Researcher: The target is a bacterial MobA-like NTP transferase domain-containing protein: MPGPRPAHSGRAMGIPAVVAAGNRGAAKAVRGQNKVFLEVGGLPLVAHVVLALQDVAEVSSVSIVGDAERLGDLFAQPELRARLSKPLRVFEQFANLYENAWESYRRLLPGAGPAGRDPASVEDEESSVLYVSGDIPFATAHEITDFVHRVREADCDYALGLVPRESMADFRPVAPGQPGIEMASFNLREGRFRQSNLHLAKPARIGNRHYIEQLYRHRHQKELGQIATLAWRLFTTERGGFAVVWYYGLMHLAGFCDRRRWFRIADWVRRRIPMARIEKGCGSLLRTRFRFVVTEVGGAAIDIDTEEDYEAANARFAEWRAAQEERAGALAAEAGTGRDAPLVGTGRDAPLVGTGRDAPLVGTGRDAPRDDGDGS

The starting minibinder is: MSDFTEEEFFEYLDDDDRELYEELKKLLPDNGVDDPAEAVLKIFRKIAGNPEEALMQLIEFAFL

Predicted structure:
């Protein structure tokens, strides 16, 4: 049994990866079906993600949460099975996205039976899971590896990946009528960013999991009164929670100033929204040591959400895949000559940045907000 | 309609954010804002009047 011995100098504890492939709750169908099964480049979206994870040395196993029968049938196909070098598990999707993350973690702990077990020790609480969306067919092993390495340097319990807006340039249309994907981004002092759909977390060290569970349950049931009550509780009673409301308001103000062409005020406001303040706010709400981690390849940020996204990805798959492999290779060569300076950044078009921004930030896909148009 | 006063709003802010709020008020008059405190408070009263929308947007940012 000569498995690879743990390397003491490069010892990285193997990290289980969990791919989100569910279609329950708020998951949005594309072309009338679960989008992770739509095919680009001859493979379903979820298959591209699972195959990328096979090439990430730090990933010890892959689990998929979703339609277990359909996923099992997919990965039992000989062509795909032959390409799997790491253990693959499939979990039937749970009630919502929160339960998918928590219940998969419970089943990944050492000694867990089919129903999982709760964390009971410091070692369990220090156990990490890499959560990856199942609809990011352009994520490369290089970007995921880079993310994991950078997270290990950032002493934290929960890291969310970010990519600079510039890293997504290959996916934009370059001519009128050309299919493309324009992802929304948000502005911080450090630049414009989008979240990369990569999460490395110690689930047992997220102190406000109960509130997260309640939020997903009430959203799924469209219980707006309960959501409003919970929102006010979180904003006013959690230590640091109001800071998040404050920066959310400042981002709206900056967008309002942009629409009025008050560019100096908008720039002044944005210079006062440093990534570290958002990290602190998110950490306070989650009661965890939270960090953003920037990676520069960019493909992980391209999630397929609409029929238009799918059509563009299908039409331009080979071009975009080749560009991402070339970009990943170029960045790896630069890292081989010296590690790049750490980048700072924040995530996708989150509510904290310009959601509902009309002009300066990109098409967020949001309607003109009734709230944004009323008072300012 | 949320109707908190400037004093009540100020109490929710920590010291660093209070300083930022005061700086923002000074900057707004230079660009034609007649009542800078009211202009800022109007935005936050709108957020407070629709907290479910604010929270849903924050959820999409934080928990995807």
């Amino acid at each position: 049994m000569p498995g690879p011995r743990p390397a003491h100098s490069g010892r990285a504890m193997g990290i289980p990866a969990v791919v989100a492939a569910g279609n329950r709750g708020a998951a949005k169908a594309v072309r009338g079906q679960n989008k992770v099964f739509l095919e680009v480049g001859g493979l379903p979206l979820v298959a591209h993600v699972v195959l990328a994870l096979q090439d990430v040395a730090e990933v010890s196993s892959v689990s998929i949460v979703g339609d277990a029968e359909r996923l099992g049938d997919l990965f039992a196909q000989p062509e795909l099975r032959a390409r799997l070098s790491k253990p693959l598990r499939v979990f039937e999707q749970f009630a919502n996205l929160y339960e998918n993350a928590w219940e998969s973690y419970r089943r990944l702990l050492p000694g867990a039976g089919p129903a999982g077990r709760d964390p009971a020790s410091v070692e369990d609480e220090e156990s990490s899971v890499l959560y990856v969306s199942g609809d990011i067919p352009f994520a490369t092993a290089h970007e995921i590896t880079d993310f994991v390495h950078r997270v290990r340097e950032a002493d934290c319990d929960y890291a969310l990946g970010l990519v600079p807006r510039e890293s997504m340039a290959d996916f934009r249309p370059v001519a009128p009528g050309q299919p493309g994907i324009e992802m929304a981004s948000f502005n911080l002092r450090e630049g414009r960013f989008r979240q990369s759909n990569l999460h490395l977390a110690k689930p047992a060290r997220i102190g406000n999991r109960h509130y997260i569970e309640q939020l997903y349950r009430h959203r799924h049931q469209k219980e707006l009164g309960q959501i409003a009550t919970l929102a006010w509780r979180l904003f006013t009673t959690e230590r640091g929670g109001f800071a998040v409301v404050w920066y959310y308001g400042l981002m709206h103000l900056a967008g309002f100033c942009d629409r009025r062409r008050w560019f100096r005020i908008a720039d002044w406001v944005r210079r006062r929204i440093p990534m570290a303040r958002i990290e602190k706010g998110c950490g306070s709400l989650l009661r965890t040591r939270f960090r953003f981690v920037v990676t520069e390849v960019g493909g992980a940020a391209i999630d397929i959400d609409t029929e238009e996204d799918y059509e563009a990805a299908n039409a331009r798959f080979a071009e975009w895949r080749a560009a991402q492999e070339e970009r990943a290779g170029a960045l790896a060569a630069e890292a081989g000559t010296g590690r790049d300076a750490p980048l700072v950044g924040t995530g996708r078009d989150a509510p904290l940045v310009g959601t509902g921004r009309d002009a300066p930030l990109v098409g967020t896909g949001r309607d003109a907000p009734r709230d944004d148009g009323d008072g300012s | 309609m949320s109707d908190f006063t400037e004093e009540e709003f100020f109490e929710y802010l920590d010291d660093d954010d209070r300083e930022l709020y005061e700086e923002l008020k000074k900057l707004l008059p230079d660009n034609g804002v007649d009542d800078p405190a009211e202009a800022v408070l109007k935005i936050f009263r709108k957020i407070a009047g629709n907290p479910e929308e604010a929270l849903m947007q924050l959820i999409e940012f934080a928990f995807l």

Modeller: Every structure and binding effect here is computed, not measured.

Researcher: The binder's Leu27, in helix 2, rests against target Ile265 and Trp268. Is phenylalanine in its place bad news for binding?

Modeller: No, predicted binding rises. The ring meets the same partners and probably covers them more fully. This design becomes the template, the best so far, on which further mutations are made.

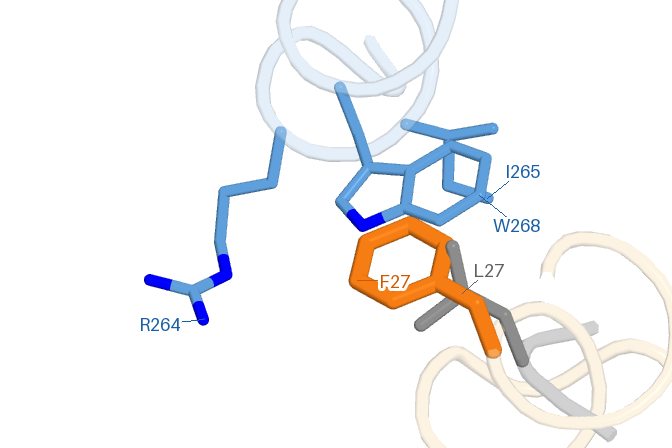
Phenylalanine (orange) in place of Leu27 (gray), with target Arg264, Ile265 and Trp268 in blue. Throughout, dashed lines are the polar contacts of just the one model drawn; the discussion ignores those that don't recur across predictions.

Researcher: Binder loop residue Asp14 forms a salt bridge with target Lys280. Is glutamine in its place worth it?

Modeller: Probably not; binding is predicted to fall sharply. No reliable bound arrangement emerges, so lost charge attraction is only a possible cause.

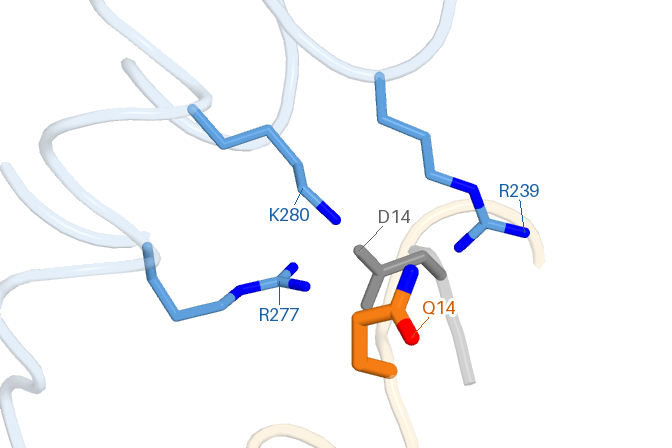
Glutamine in place of Asp14, with target Arg239, Arg277 and Lys280.

Researcher: Binder Ala48 touches target Trp232, and Glu60 pairs with target Arg219. Tell me whether leucine in place of Ala48, with aspartate in place of Glu60, binds better or worse.

Modeller: Better, as modelled, and both are kept. Leu48 meets target Val245, while Asp60 preserves the salt bridge. Extra nonpolar surface may help, but the two contributions can't be separated.

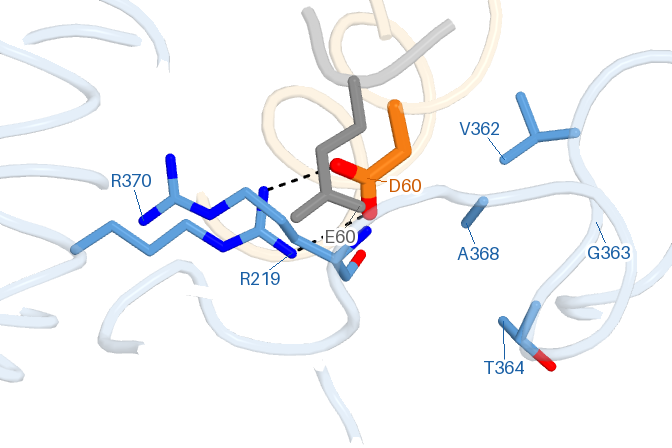
Aspartate in place of Glu60, with target Arg219 and Arg370.

Researcher: Binder Asp17 hydrogen-bonds to target Trp246 and Tyr247 and pairs with Arg277; binder Ile43 and Ala62 only graze the target. Is it bad news to put asparagine in place of Asp17 and valine in place of both Ile43 and Ala62?

Modeller: No, expected binding improves, and all three join the template. Asn17 loses the salt bridge but keeps both hydrogen bonds. Val43 settles against target Gly249 and Leu253, and Val62 against target Tyr158. Closer packing may outweigh the lost charge.

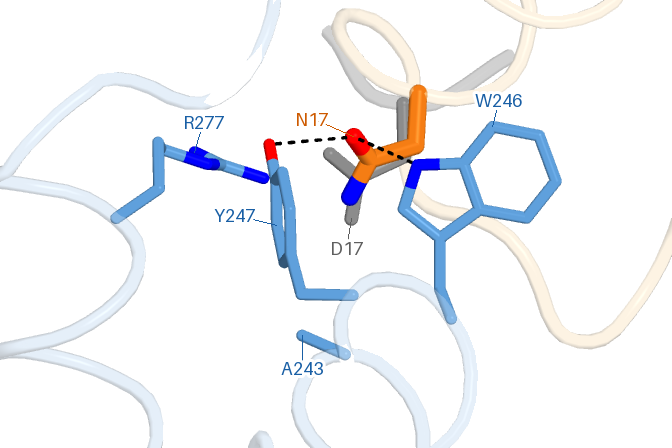
Asparagine in place of Asp17, with target Trp246, Tyr247 and Arg277.

Researcher: Asp14 now pairs with target Arg277, and Val62 touches target Tyr158. Is tyrosine in place of each worthwhile?

Modeller: Probably not; a large loss of binding is predicted. The binder can't be placed with confidence, so contacts can't tell us whether lost charge or added bulk is responsible.

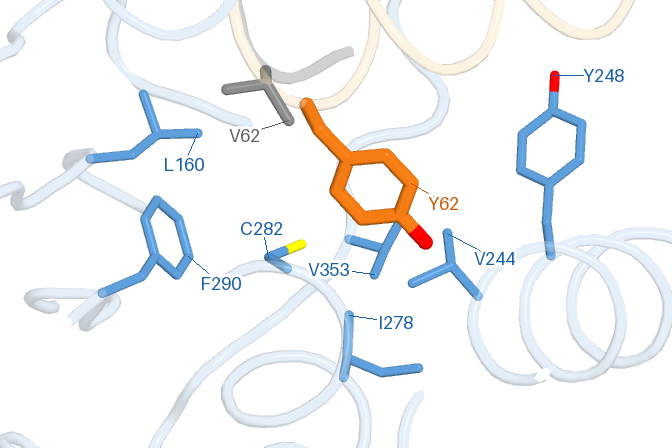
Tyrosine in place of Val62, with target Leu160, Cys282 and Phe290.

Researcher: Binder Leu20 lies against target Trp246, Trp268 and Arg272. Does glutamine in its place leave binding better or worse?

Modeller: Better, by prediction, so it stays. Gln20 hydrogen-bonds to target Trp246, Tyr247 and the Arg272 backbone, although binder Asn17 gives up its bond to that tryptophan. The amide seems to satisfy polar groups that leucine cannot.

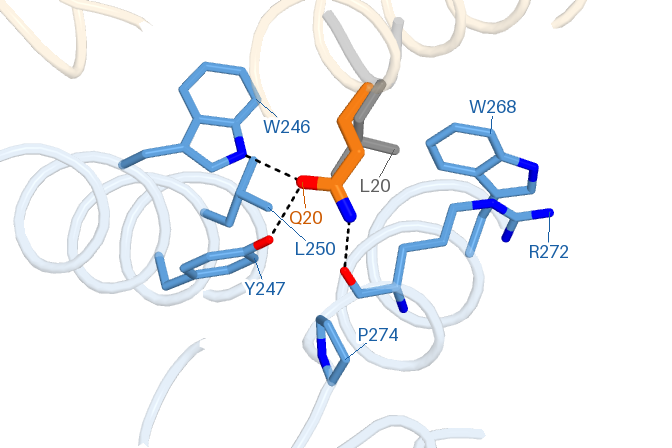
Glutamine in place of Leu20, with target Trp246, Tyr247 and Arg272.

Researcher: Binder Asn31 touches target Ile265, and Phe63 sits among target Tyr158, Ile212 and Leu286. Are aspartate in place of Asn31 and histidine in place of Phe63 bad news?

Modeller: Yes, predicted binding suffers badly. The binder shifts, Asp31 has no lasting partner, and His63 only brushes target Gln195 and Tyr216. Both mutations raise polarity beside nonpolar surfaces, so either could be responsible.

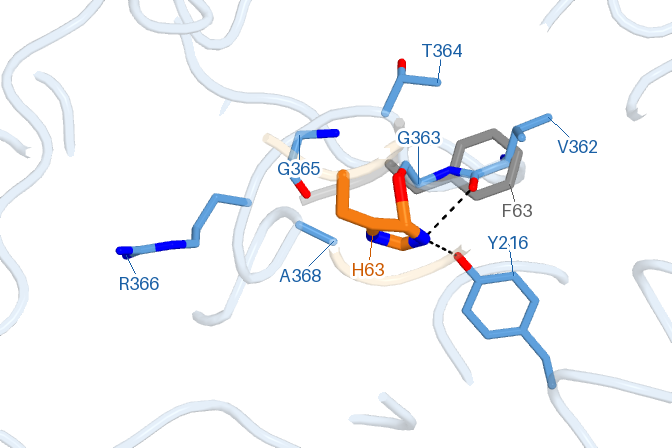
Histidine in place of Phe63, with target Tyr216 and Val362.

Researcher: Gln20 has its three hydrogen bonds, while the binder's terminal Leu64 touches target Leu97 and bonds through its backbone to target Gln195. Are phenylalanine in place of Gln20 and tyrosine in place of Leu64 worth it?

Modeller: Probably not; computed binding drops steeply. Phe20 lies against target Trp246, Leu250, Trp268 and Arg272, and Tyr64 moves to target Thr364. Both positions lose their hydrogen bonds, which the new packing apparently can't repay.

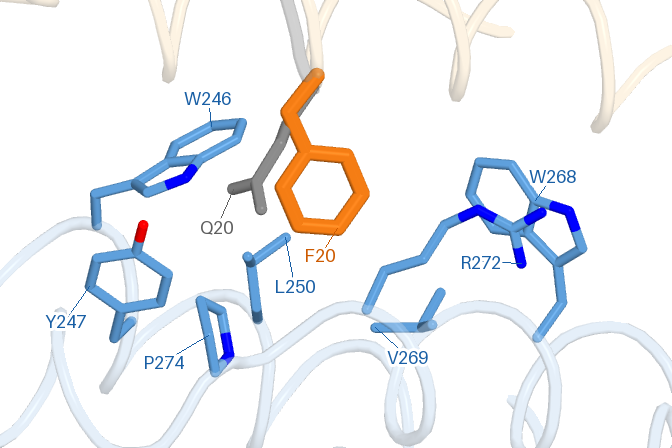
Phenylalanine in place of Gln20, with target Trp246, Leu250 and Trp268.

Researcher: Binder Leu24 contacts target Leu253 and Trp268, and Leu64 contacts target Leu97. Tell me how serine in place of Leu24, with phenylalanine in place of Leu64, compares with the template.

Modeller: Worse for predicted binding. Ser24 reaches only target Trp268, while Phe64 keeps the old contacts and adds target Tyr216. I suspect the small, polar serine, though this design doesn't isolate it.

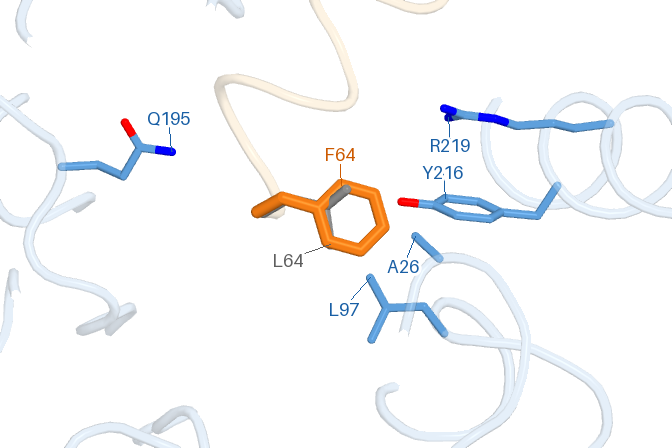
Phenylalanine in place of Leu64, with target Leu97, Gln195 and Tyr216.

Researcher: Binder Arg18 has no stable target partner, Tyr21 touches target Trp246, and Leu58 meets target Phe235, Val244 and Tyr248. Are tyrosine in place of Arg18, methionine in place of Tyr21 and isoleucine in place of Leu58 bad news?

Modeller: Yes, modelled binding weakens, so the template stands. Contacts at all three positions are unchanged and don't explain the loss.

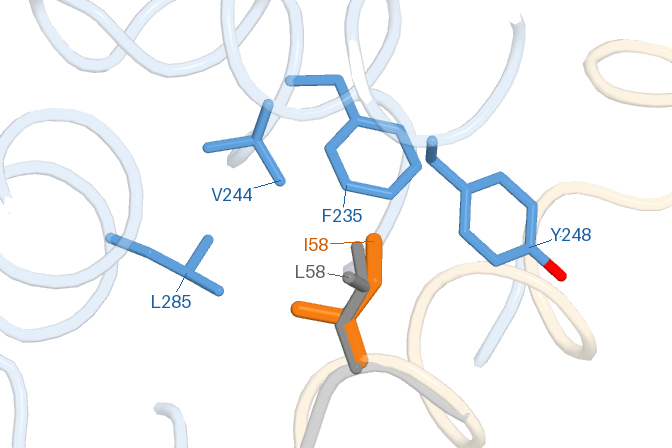
Isoleucine in place of Leu58, with target Phe235, Val244 and Tyr248.

Researcher: Binder Asp16 pairs with target Arg277, and Asn17 hydrogen-bonds to target Tyr247. I'm considering glutamate in place of Asp16 and valine in place of Asn17. Worth it?

Modeller: Probably not; much weaker binding is expected. Glu16 keeps the salt bridge, but Val17 touches target Tyr247 without bonding to it, and binder Leu13 leaves target Trp246. The missing amide is a plausible cause.

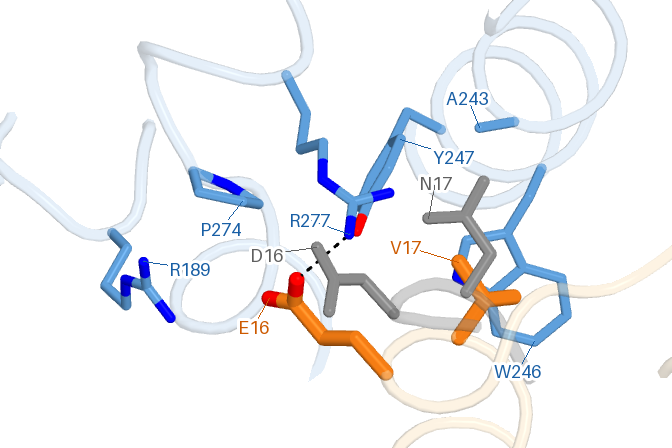
Valine in place of Asn17 and glutamate in place of Asp16, with target Trp246, Tyr247 and Arg277.

Researcher: Leu13, in a binder loop, leans on target Phe242 and Trp246. Is glutamine in its place better or worse?

Modeller: Far worse, the prediction says. Gln13 stays against target Phe242 and bonds to its backbone, but loses Trp246. Despite new polar contacts elsewhere, this aromatic patch seems to need a hydrophobic partner.

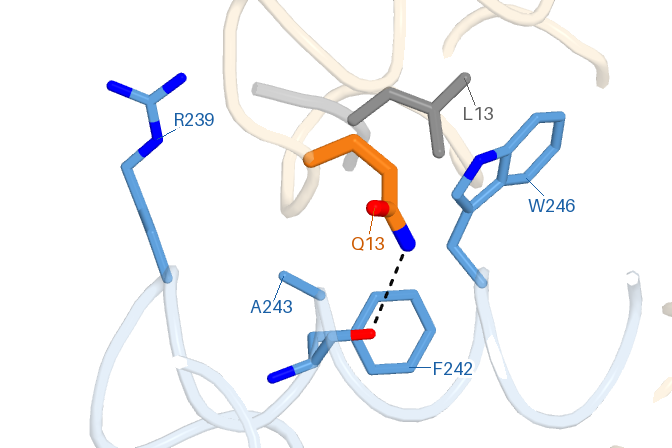
Glutamine in place of Leu13, with target Phe242 and Trp246.

Researcher: Ala39, in binder helix 3, makes no consistent target contact, while Leu58 meets target Phe235, Val244 and Tyr248. Do valine in place of Ala39 and isoleucine in place of Leu58 spell trouble?

Modeller: No, predicted binding rises, and both enter the template. Val39 reaches target Phe256, while Ile58 keeps leucine's partners. The new hydrophobic contact is the likelier explanation, though neither mutation appears alone.

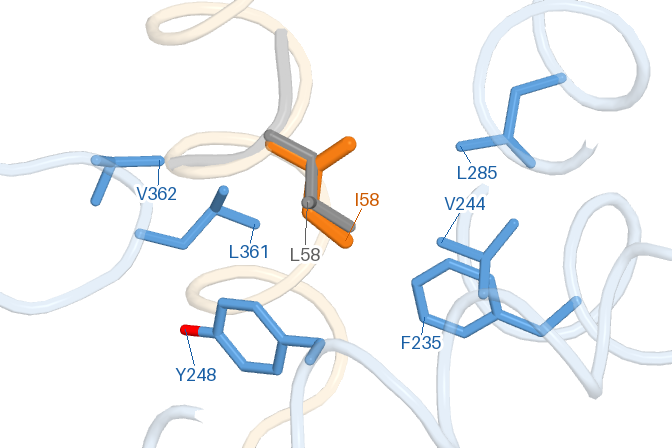
Isoleucine in place of Leu58, with target Phe235, Val244, Tyr248 and Leu285.

Researcher: Asp14 now skims target Ala243, binder Phe44 covers target Val245, Trp246 and Gly249, and Leu64 touches target Leu97. Are glycine in place of Asp14, methionine in place of Phe44 and serine in place of Leu64 worthwhile?

Modeller: Probably not; computed binding falls a long way. Gly14 has no steady partner, Met44 keeps the ring's neighbors, and Ser64 trades target Leu97 for extra hydrogen bonds. Binder Asp16 also loses its salt bridge. A looser loop or reduced hydrophobic packing could be the cause.

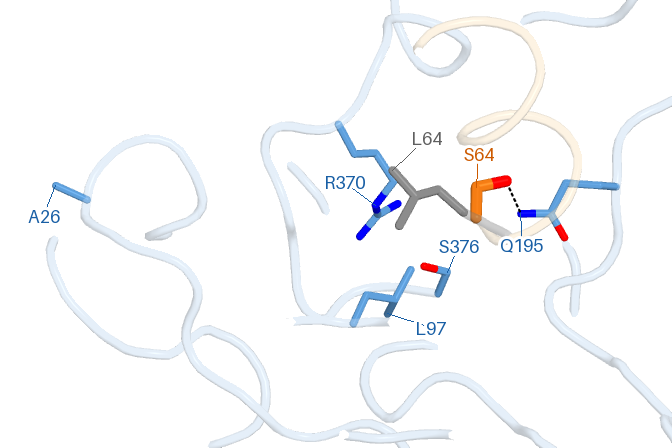
Serine in place of Leu64, with target Leu97 and Gln195.

Researcher: The template's Leu64 still contacts target Leu97 and Gln195. Tell me whether phenylalanine in its place, alone, is better or worse.

Modeller: Neither; predicted binding is about equal, so leucine stays. Phe64 moves to target Ala101, Tyr131 and His199, and nearby gains and losses may cancel. That also points toward Ser24 as the problem in the earlier pairing.

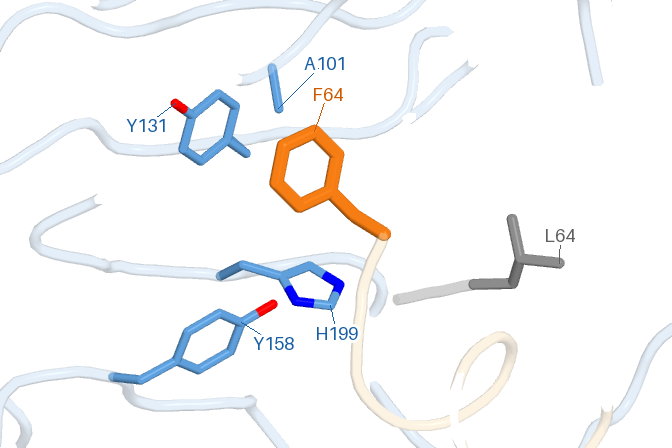
Phenylalanine in place of Leu64, with the old binder overlaid on the new pose beside target Ala101, Tyr131 and His199.

Researcher: Which design is best overall?

Modeller: The one carrying Asn17, Gln20, Phe27, Val39, Val43, Leu48, Ile58, Asp60 and Val62. Its interface is confidently modelled, and it is predicted to bind far better than the start: MSDFTEEEFFEYLDDDNREQYEELKKFLPDNGVDDPAEVVLKVFRKILGNPEEALMQIIDFVFL

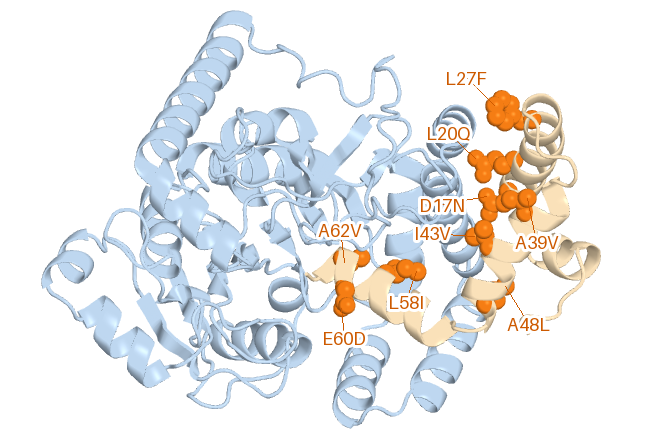
The final complex, with the target pale blue, the binder pale orange and mutated side chains as orange spheres.

Researcher: What does this target want from a binder?

Modeller: The predictions favor broad hydrophobic coverage of its helices. That means leucine at binder position 13 against target Phe242 and Trp246, leucine at 24 and phenylalanine at 27 around target Trp268, and compact valines at 39 and 43 beside target Phe256. In helix 4, nonpolar residues at 55 and 58 cover target Phe235, while Val62 and Phe63 meet target Tyr158.

They favor polar side chains where partners are available: amides at 17 and 20 near target Tyr247, and acids at 16 and 60 facing target Arg277 and Arg219. They argue for keeping Asp14, since every design replacing it fares much worse, though its contacts vary. Avoid glutamine at 13 and, more tentatively because the evidence comes from combined mutations, polar residues at 24 or 63, nonpolar ones at 17 or 20, and a bulky ring at 62.